Fitting a nanobody to a helix and loop on a lyase family enzyme

A surface that mixes small hydrophobic side chains with charged groups and exposed backbone poses a chemical problem: a binder has to cover the nonpolar parts without leaving the polar ones buried and unpaired. The site here, a helix and neighbouring loops on a catechol 2,3-dioxygenase-like lactoylglutathione lyase family enzyme, was such a surface, and the binder was a nanobody. All the structures and binding effects described below were computed, and none was measured.

Target sequence: MSRLTLTGVNIGAPDPHALAAFYAALLGWEISREEEHDVYLSPPDGGPRTLSFQREEGFRPPVWPARPGGQQMMMHLEVMVDDLEAAVARAVSLGATVADFQPQDDVRVCLDPAGHPFCLWLGELSA

Starting nanobody: DVQLVESGGGLVQPGGSLRLSCAASESISSIYLVAWYRQGPGEQRELVAVIFSSGRTYYADSVKGRFTISRDNAKNMVYLLMSNLRPEDTAVYYCNRDRPEPWGQGTQVTVSS

Residues are numbered sequentially along each chain, without an antibody numbering scheme. At the start, the nanobody's CDR2 lay against the target helix, with F52 on target E85, V88 and A89, and Y58 on A89. Binder S54 hydrogen-bonded to E85, while R56 formed salt bridges with target D83 and E85. Framework L47 touched target S93, and Y32 of CDR1 met target V88 and R108. In CDR3, D98, R99 and P100 contacted target V98, D100 and L111, respectively. Each round edited the best design so far, called the working design.

Round 1 tried L33E+F52E, and predicted affinity fell sharply. Binder L33 had grazed target V88 and V98, and F52 had rested on the helix, but the variant could not be placed with confidence. Carboxylates are costly to strip of water beside valines, and one at position 52 might also repel target E85. This round could not divide the blame between the edits.

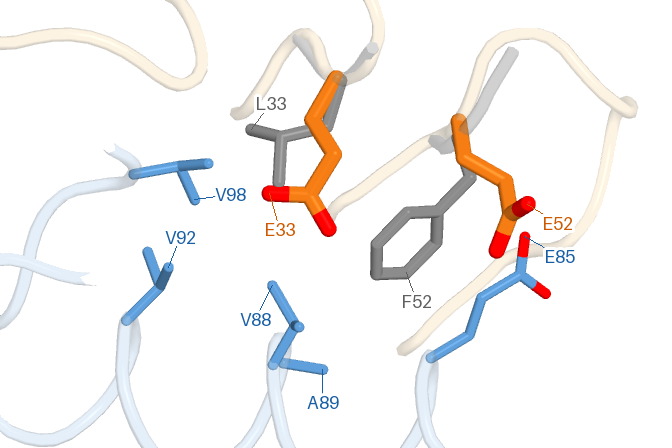
L33E+F52E laid onto the earlier pose near target E85, V88, A89 and V98, with old side chains in gray, new ones in orange and target residues in blue. In every panel, a dashed line is a polar contact in that particular model; a bond that most other predictions lack is treated as absent in the text.

Round 2 made the CDR3 edit D98N, which was predicted to improve binding. The aspartate had lain against target V98, sharing a backbone-to-backbone hydrogen bond with it. The asparagine packed against target V92 and T97 and hydrogen-bonded to the backbone of A96 and V98. An amide can donate hydrogen bonds to carbonyls where a carboxylate cannot, which probably suited this loop. Binder Y32 also gained contact with target V98, while R99 and P100 lost their packing against target D100 and L111. D98N entered the working design.

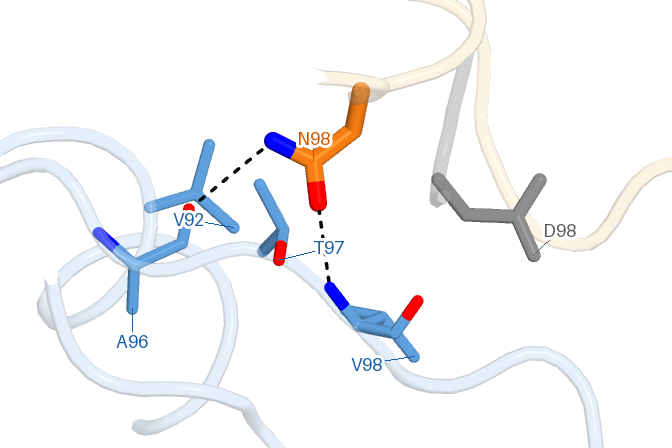
D98N beside target V92, A96, T97 and V98.

In round 3, Y32P+R97M gave a much poorer predicted binder. The tyrosine had covered target V98 and R108 and hydrogen-bonded to R108, whereas proline only brushed V98. Binder position 97 made no steady contact as either arginine or methionine, and elsewhere R56 lost its salt bridge to target E85. Removal of the aromatic ring was the more visible explanation, though an indirect effect of R97M remained possible.

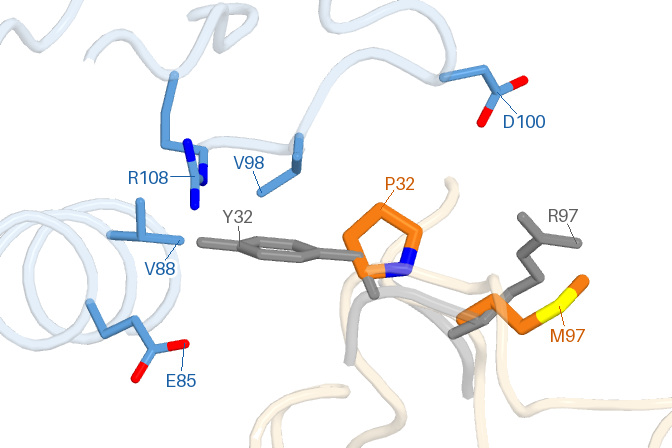
Y32P+R97M with target E85, V88, V98, D100 and R108.

Round 4 tested Y32F alone, and it came out far behind in the prediction. Phenylalanine kept the ring that had lain on target V98 and R108, yet no reliable pose emerged. The only group removed was the hydroxyl, suggesting that its polarity, or the hydrogen bond to R108, mattered in this design.

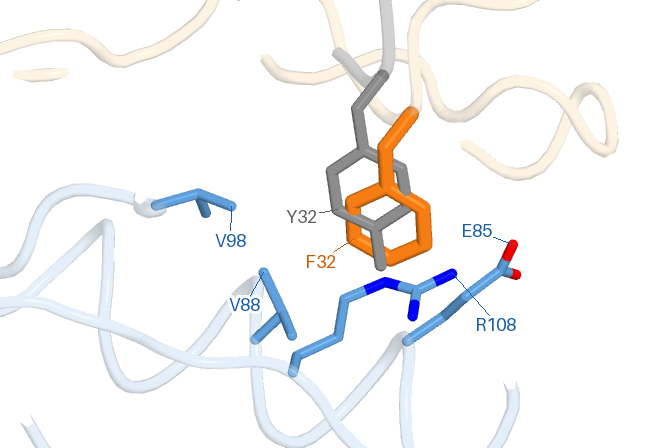
Y32F near target V88, V98 and R108.

With I31W+S54K in round 5, predicted affinity was essentially unchanged. Binder position 31 had no lasting contact before or after. At position 54, the serine's hydrogen bond to target E85 gave way to a lysine that scarcely reached it. A positive charge near an acid evidently did not guarantee a salt bridge, and neither edit was kept.

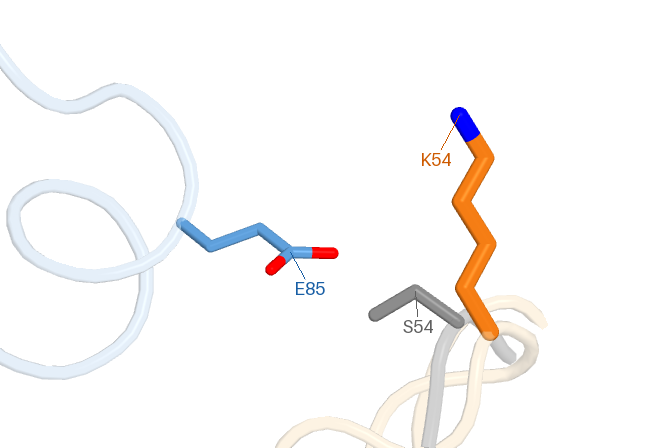
S54K next to target E85.

Round 6 introduced F52P, leaving the nanobody far less likely to bind, by the model. The phenyl ring had spanned target E85, V88 and A89, and the proline variant had no dependable placement. Proline offers much less surface and restricts the backbone, so lost packing, a distorted CDR2 or both could have been responsible.

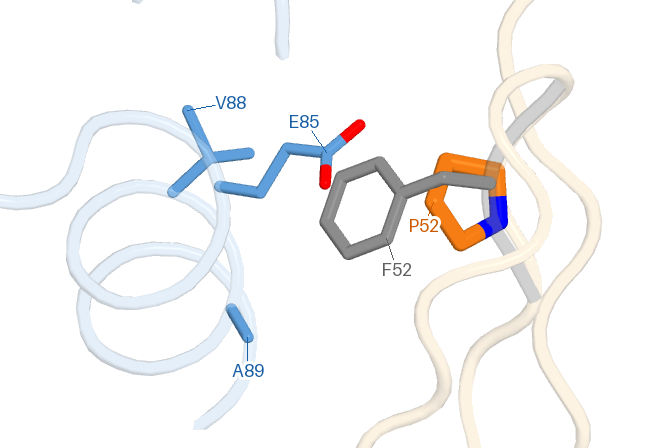
F52P laid onto the earlier pose, with target E85, V88 and A89.

Round 7 combined L33R+Y58R, which was predicted to impair binding severely. Binder L33 had sat at the edge of target V88 and V98, and Y58 had packed against target A89 and S93. With the arginines in place, the model did not settle on a complex. Long, charged side chains plausibly fitted poorly against these small, uncharged residues, although neither edit was tested alone.

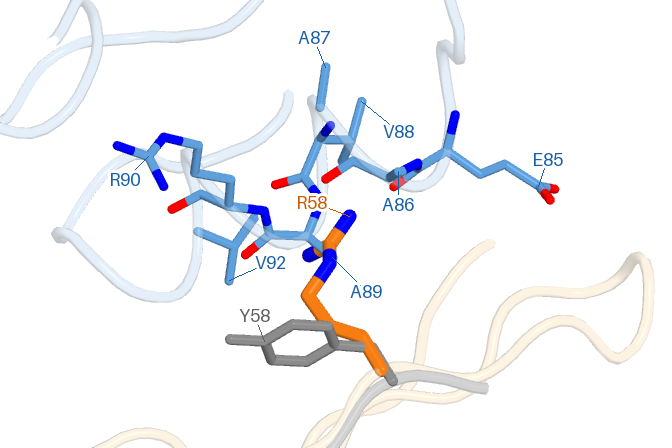
Y58R laid onto the earlier pose, with target residues including A86, A89, R90 and V92.

Round 8 took L33E by itself, and predicted affinity again fell steeply. The leucine's light touch on target V88 and V98 was replaced by an uncertain pose. This edit from round 1 was therefore damaging even without F52E. A residue with little direct contact may still occupy a nonpolar space that tolerates charge badly.

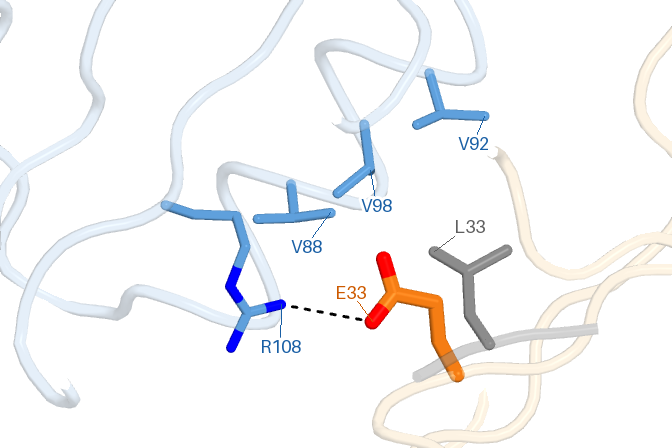
L33E with target V88, V92, V98 and R108.

The round 9 variant, L33W+R56K, came out well behind the working design in the prediction. No trustworthy pose was found. Tryptophan may have been too bulky for the leucine's place beside the target valines. Lysine kept the charge of binder R56 but lacked the broad guanidinium group that had bridged target D83 and E85. Either change could have accounted for the loss.

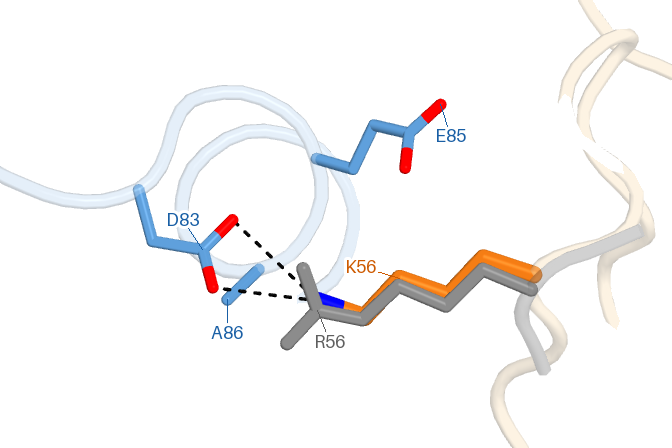
R56K near target D83, E85 and A86.

Round 10 applied V34M+Y58I, and predicted affinity rose. Where the tyrosine had contacted target A89 and S93, isoleucine lay on A86 and A89. Alanines leave a low, nonpolar stretch on a helix, which a compact branched side chain may fit well. Binder position 34 made no steady target contact in either form, but methionine could have acted through the nanobody's own packing, so the credit belonged to the pair. Both edits joined D98N in the working design.

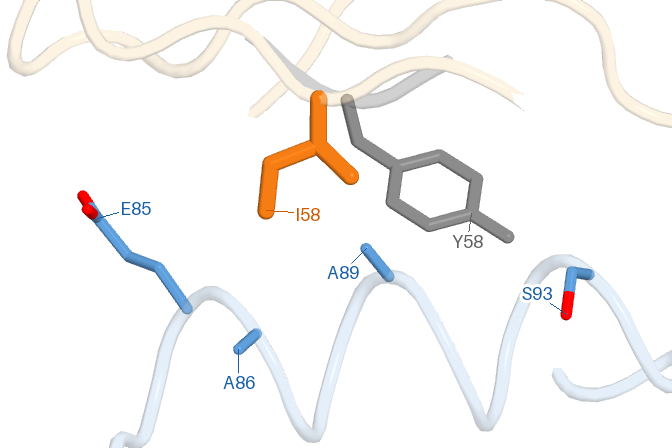
Y58I with target E85, A86, A89 and S93.

In round 11, N98Y made a far poorer predicted binder. The asparagine had fitted against target V92 and T97 while bonding to the backbone of A96 and V98, and the tyrosine variant could not be positioned reliably. A large ring probably could not reproduce the amide's close polar contacts.

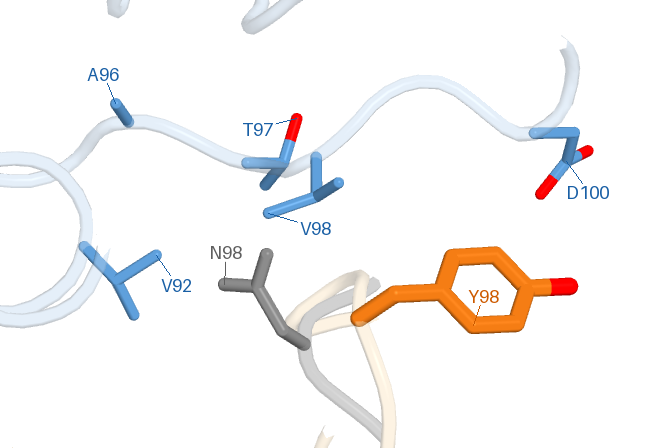
N98Y near target V92, A96, T97, V98 and D100.

Round 12 brought R56S+N98S, with a large fall in predicted affinity. Binder S56 hydrogen-bonded to target E85, but the salt bridges to D83 and E85 were gone. Binder S98 touched target V92 and made a backbone-to-backbone bond with V98, but lost the contacts with T97 and A96. The nanobody's Y32 also came away from target V98. Each serine seemed to supply only part of what the larger residue had offered.

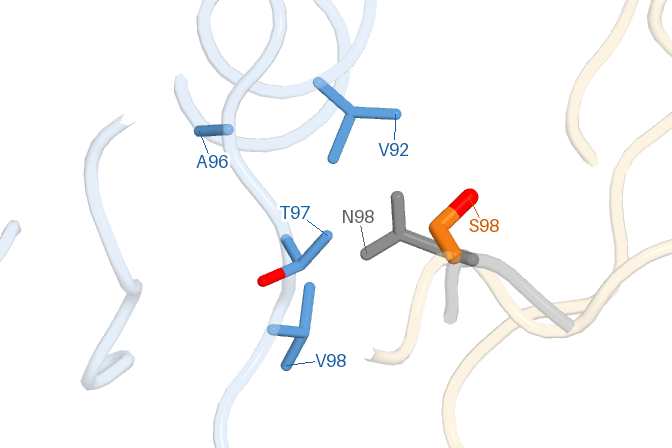
N98S beside target V92, A96, T97 and V98.

Round 13 made the single edit R56L, which was predicted to impair binding greatly. Arginine had both packed against target E85 and paired with the charges of D83 and E85, and with leucine the pose became uncertain. Leucine offers nonpolar surface but nothing to satisfy a carboxylate, so the charged head of arginine was probably the important part.

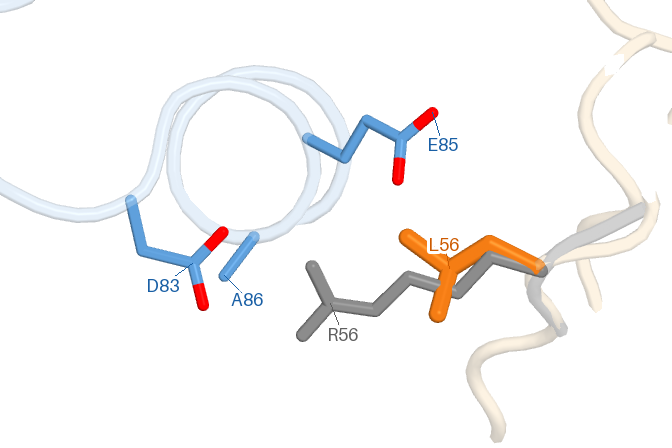
R56L laid onto the earlier pose, with target D83, E85 and A86.

After N98L in round 14, the nanobody was much less likely to bind, by the model. No convincing complex formed. Leucine is close to asparagine in size and branching, but its side chain cannot hydrogen-bond to the target backbone at A96 and V98. Taken with the aspartate and tyrosine results, this suggested that the position needed a compact, neutral hydrogen-bond donor.

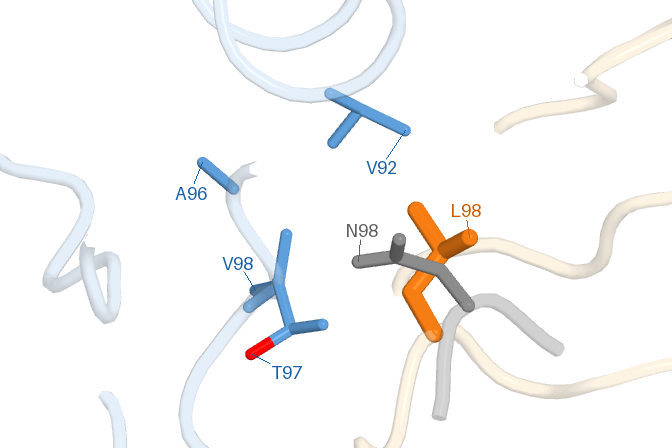
N98L with target V92, A96, T97 and V98.

Round 15 paired L33A+R56I and came out far behind in the prediction. Binder L33 had been lightly touching target V88, V92 and V98, and R56 had held the acidic pair, while the variant had no clear pose. Isoleucine removed the same charge as leucine had in round 13, which may have been enough, so the cost of L33A itself remained unknown.

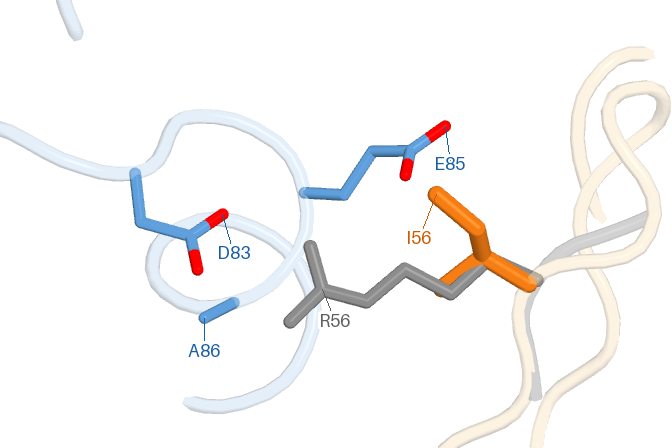
R56I laid onto the earlier pose near target D83, E85 and A86.

Round 16 edited CDR3 with R99S+P100S and produced a better predicted binder. Binder R99 had formed a salt bridge with target D100. The serine replacing it instead nestled against target V92 and G95 and hydrogen-bonded to the backbone of G95 and A96, while binder R97 took over the pairing with D100. Binder position 100 only skimmed target T97, before and after. In exchange, binder L47 and N98 lost contact with target V92, and N98 lost its bond to A96. A small hydroxyl side chain and the removal of a rigid proline may together have let CDR3 follow the target loop more closely. Both edits were carried forward.

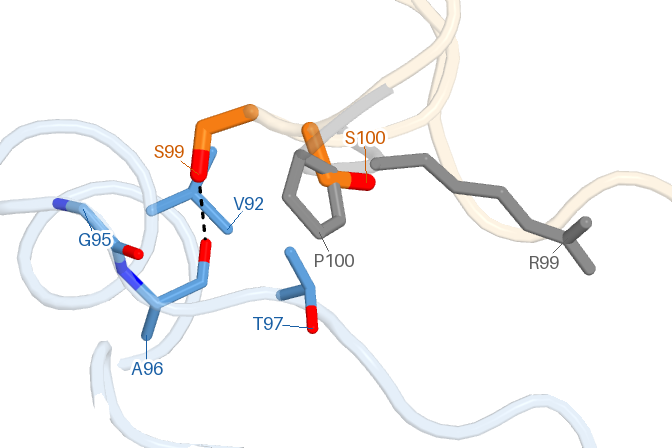
R99S+P100S, with the old binder laid onto the new pose beside target V92, G95, A96 and T97.

Round 17 tried V50T, and predicted binding stayed about level. The valine had made marginal contact with target A89, and the similarly shaped threonine made none that persisted. Little seemed to depend on that contact, and the working design kept valine.

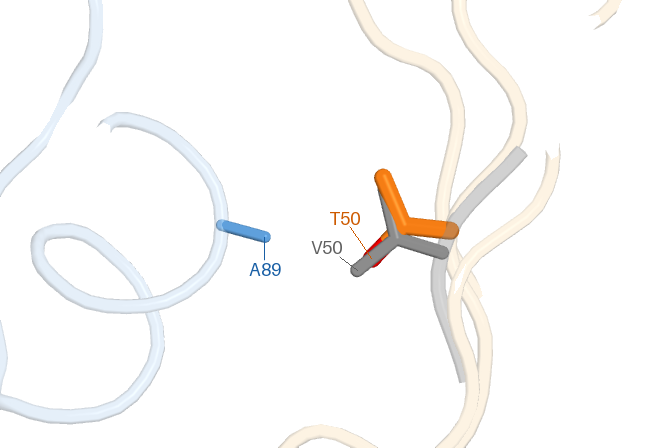
V50T near target A89.

In round 18, Y32F+F52G sent predicted affinity sharply down. Binder Y32 had been lying on target V88, V98 and R108, and F52 on E85 and V88, but the variant could not be placed securely. Glycine removed the entire side chain at position 52, and Y32F had already fared badly alone. However, Y32 no longer showed its hydrogen bond to R108 in this working design, so the explanation from round 4 might not have carried over.

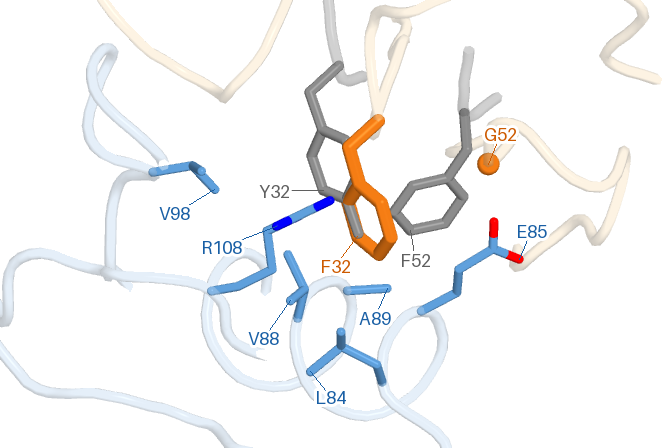
Y32F+F52G with target E85, V88, A89, V98 and R108.

The best design overall was the one reached in round 16, carrying V34M+Y58I+D98N+R99S+P100S. It was a far better predicted binder than the starting nanobody, and its interface was modelled with confidence.

Final nanobody: DVQLVESGGGLVQPGGSLRLSCAASESISSIYLMAWYRQGPGEQRELVAVIFSSGRTIYADSVKGRFTISRDNAKNMVYLLMSNLRPEDTAVYYCNRNSSEPWGQGTQVTVSS

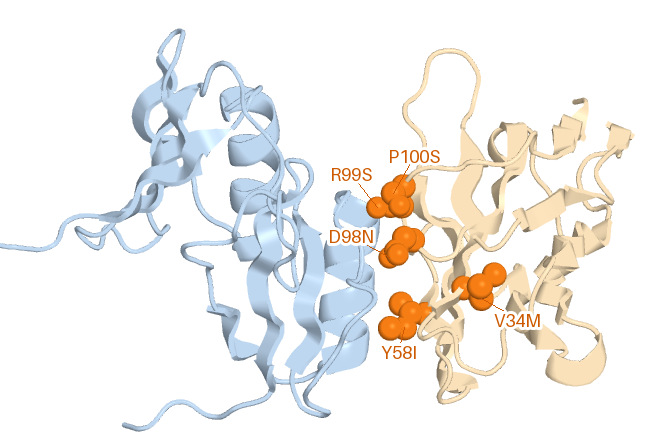
The whole final complex, with the target in pale blue, the binder in pale orange and the side chains that differ from the start as orange spheres.

Over the target's hydrophobic patch, the predictions favored aromatic and aliphatic side chains on the binder: tyrosine at 32 against target V88, V98 and R108, phenylalanine at 52 against E85 and V88, and isoleucine at 58, introduced with M34, over A86 and A89. Leucine was retained at binder positions 33 and 47. For the target's acids they favored arginine, at 56 for D83 and E85 and at 97 for D100, with binder S54 adding a hydrogen bond to E85. Along the exposed target backbone from G95 to V98, they favored small, neutral hydrogen-bonding residues, namely asparagine at 98 and serine at 99, the latter introduced with S100.

The predictions argued against removing the hydroxyl at binder position 32 or the ring at 52, placing a charge at 33, giving up arginine at 56, or putting a bulky or nonpolar side chain at 98. The edits tried at 31, 50 and 54 made little difference. Overall, the model preferred a binder that covered the helix with nonpolar side chains, met the flanking acids with arginines and offered compact polar groups to the loop backbone.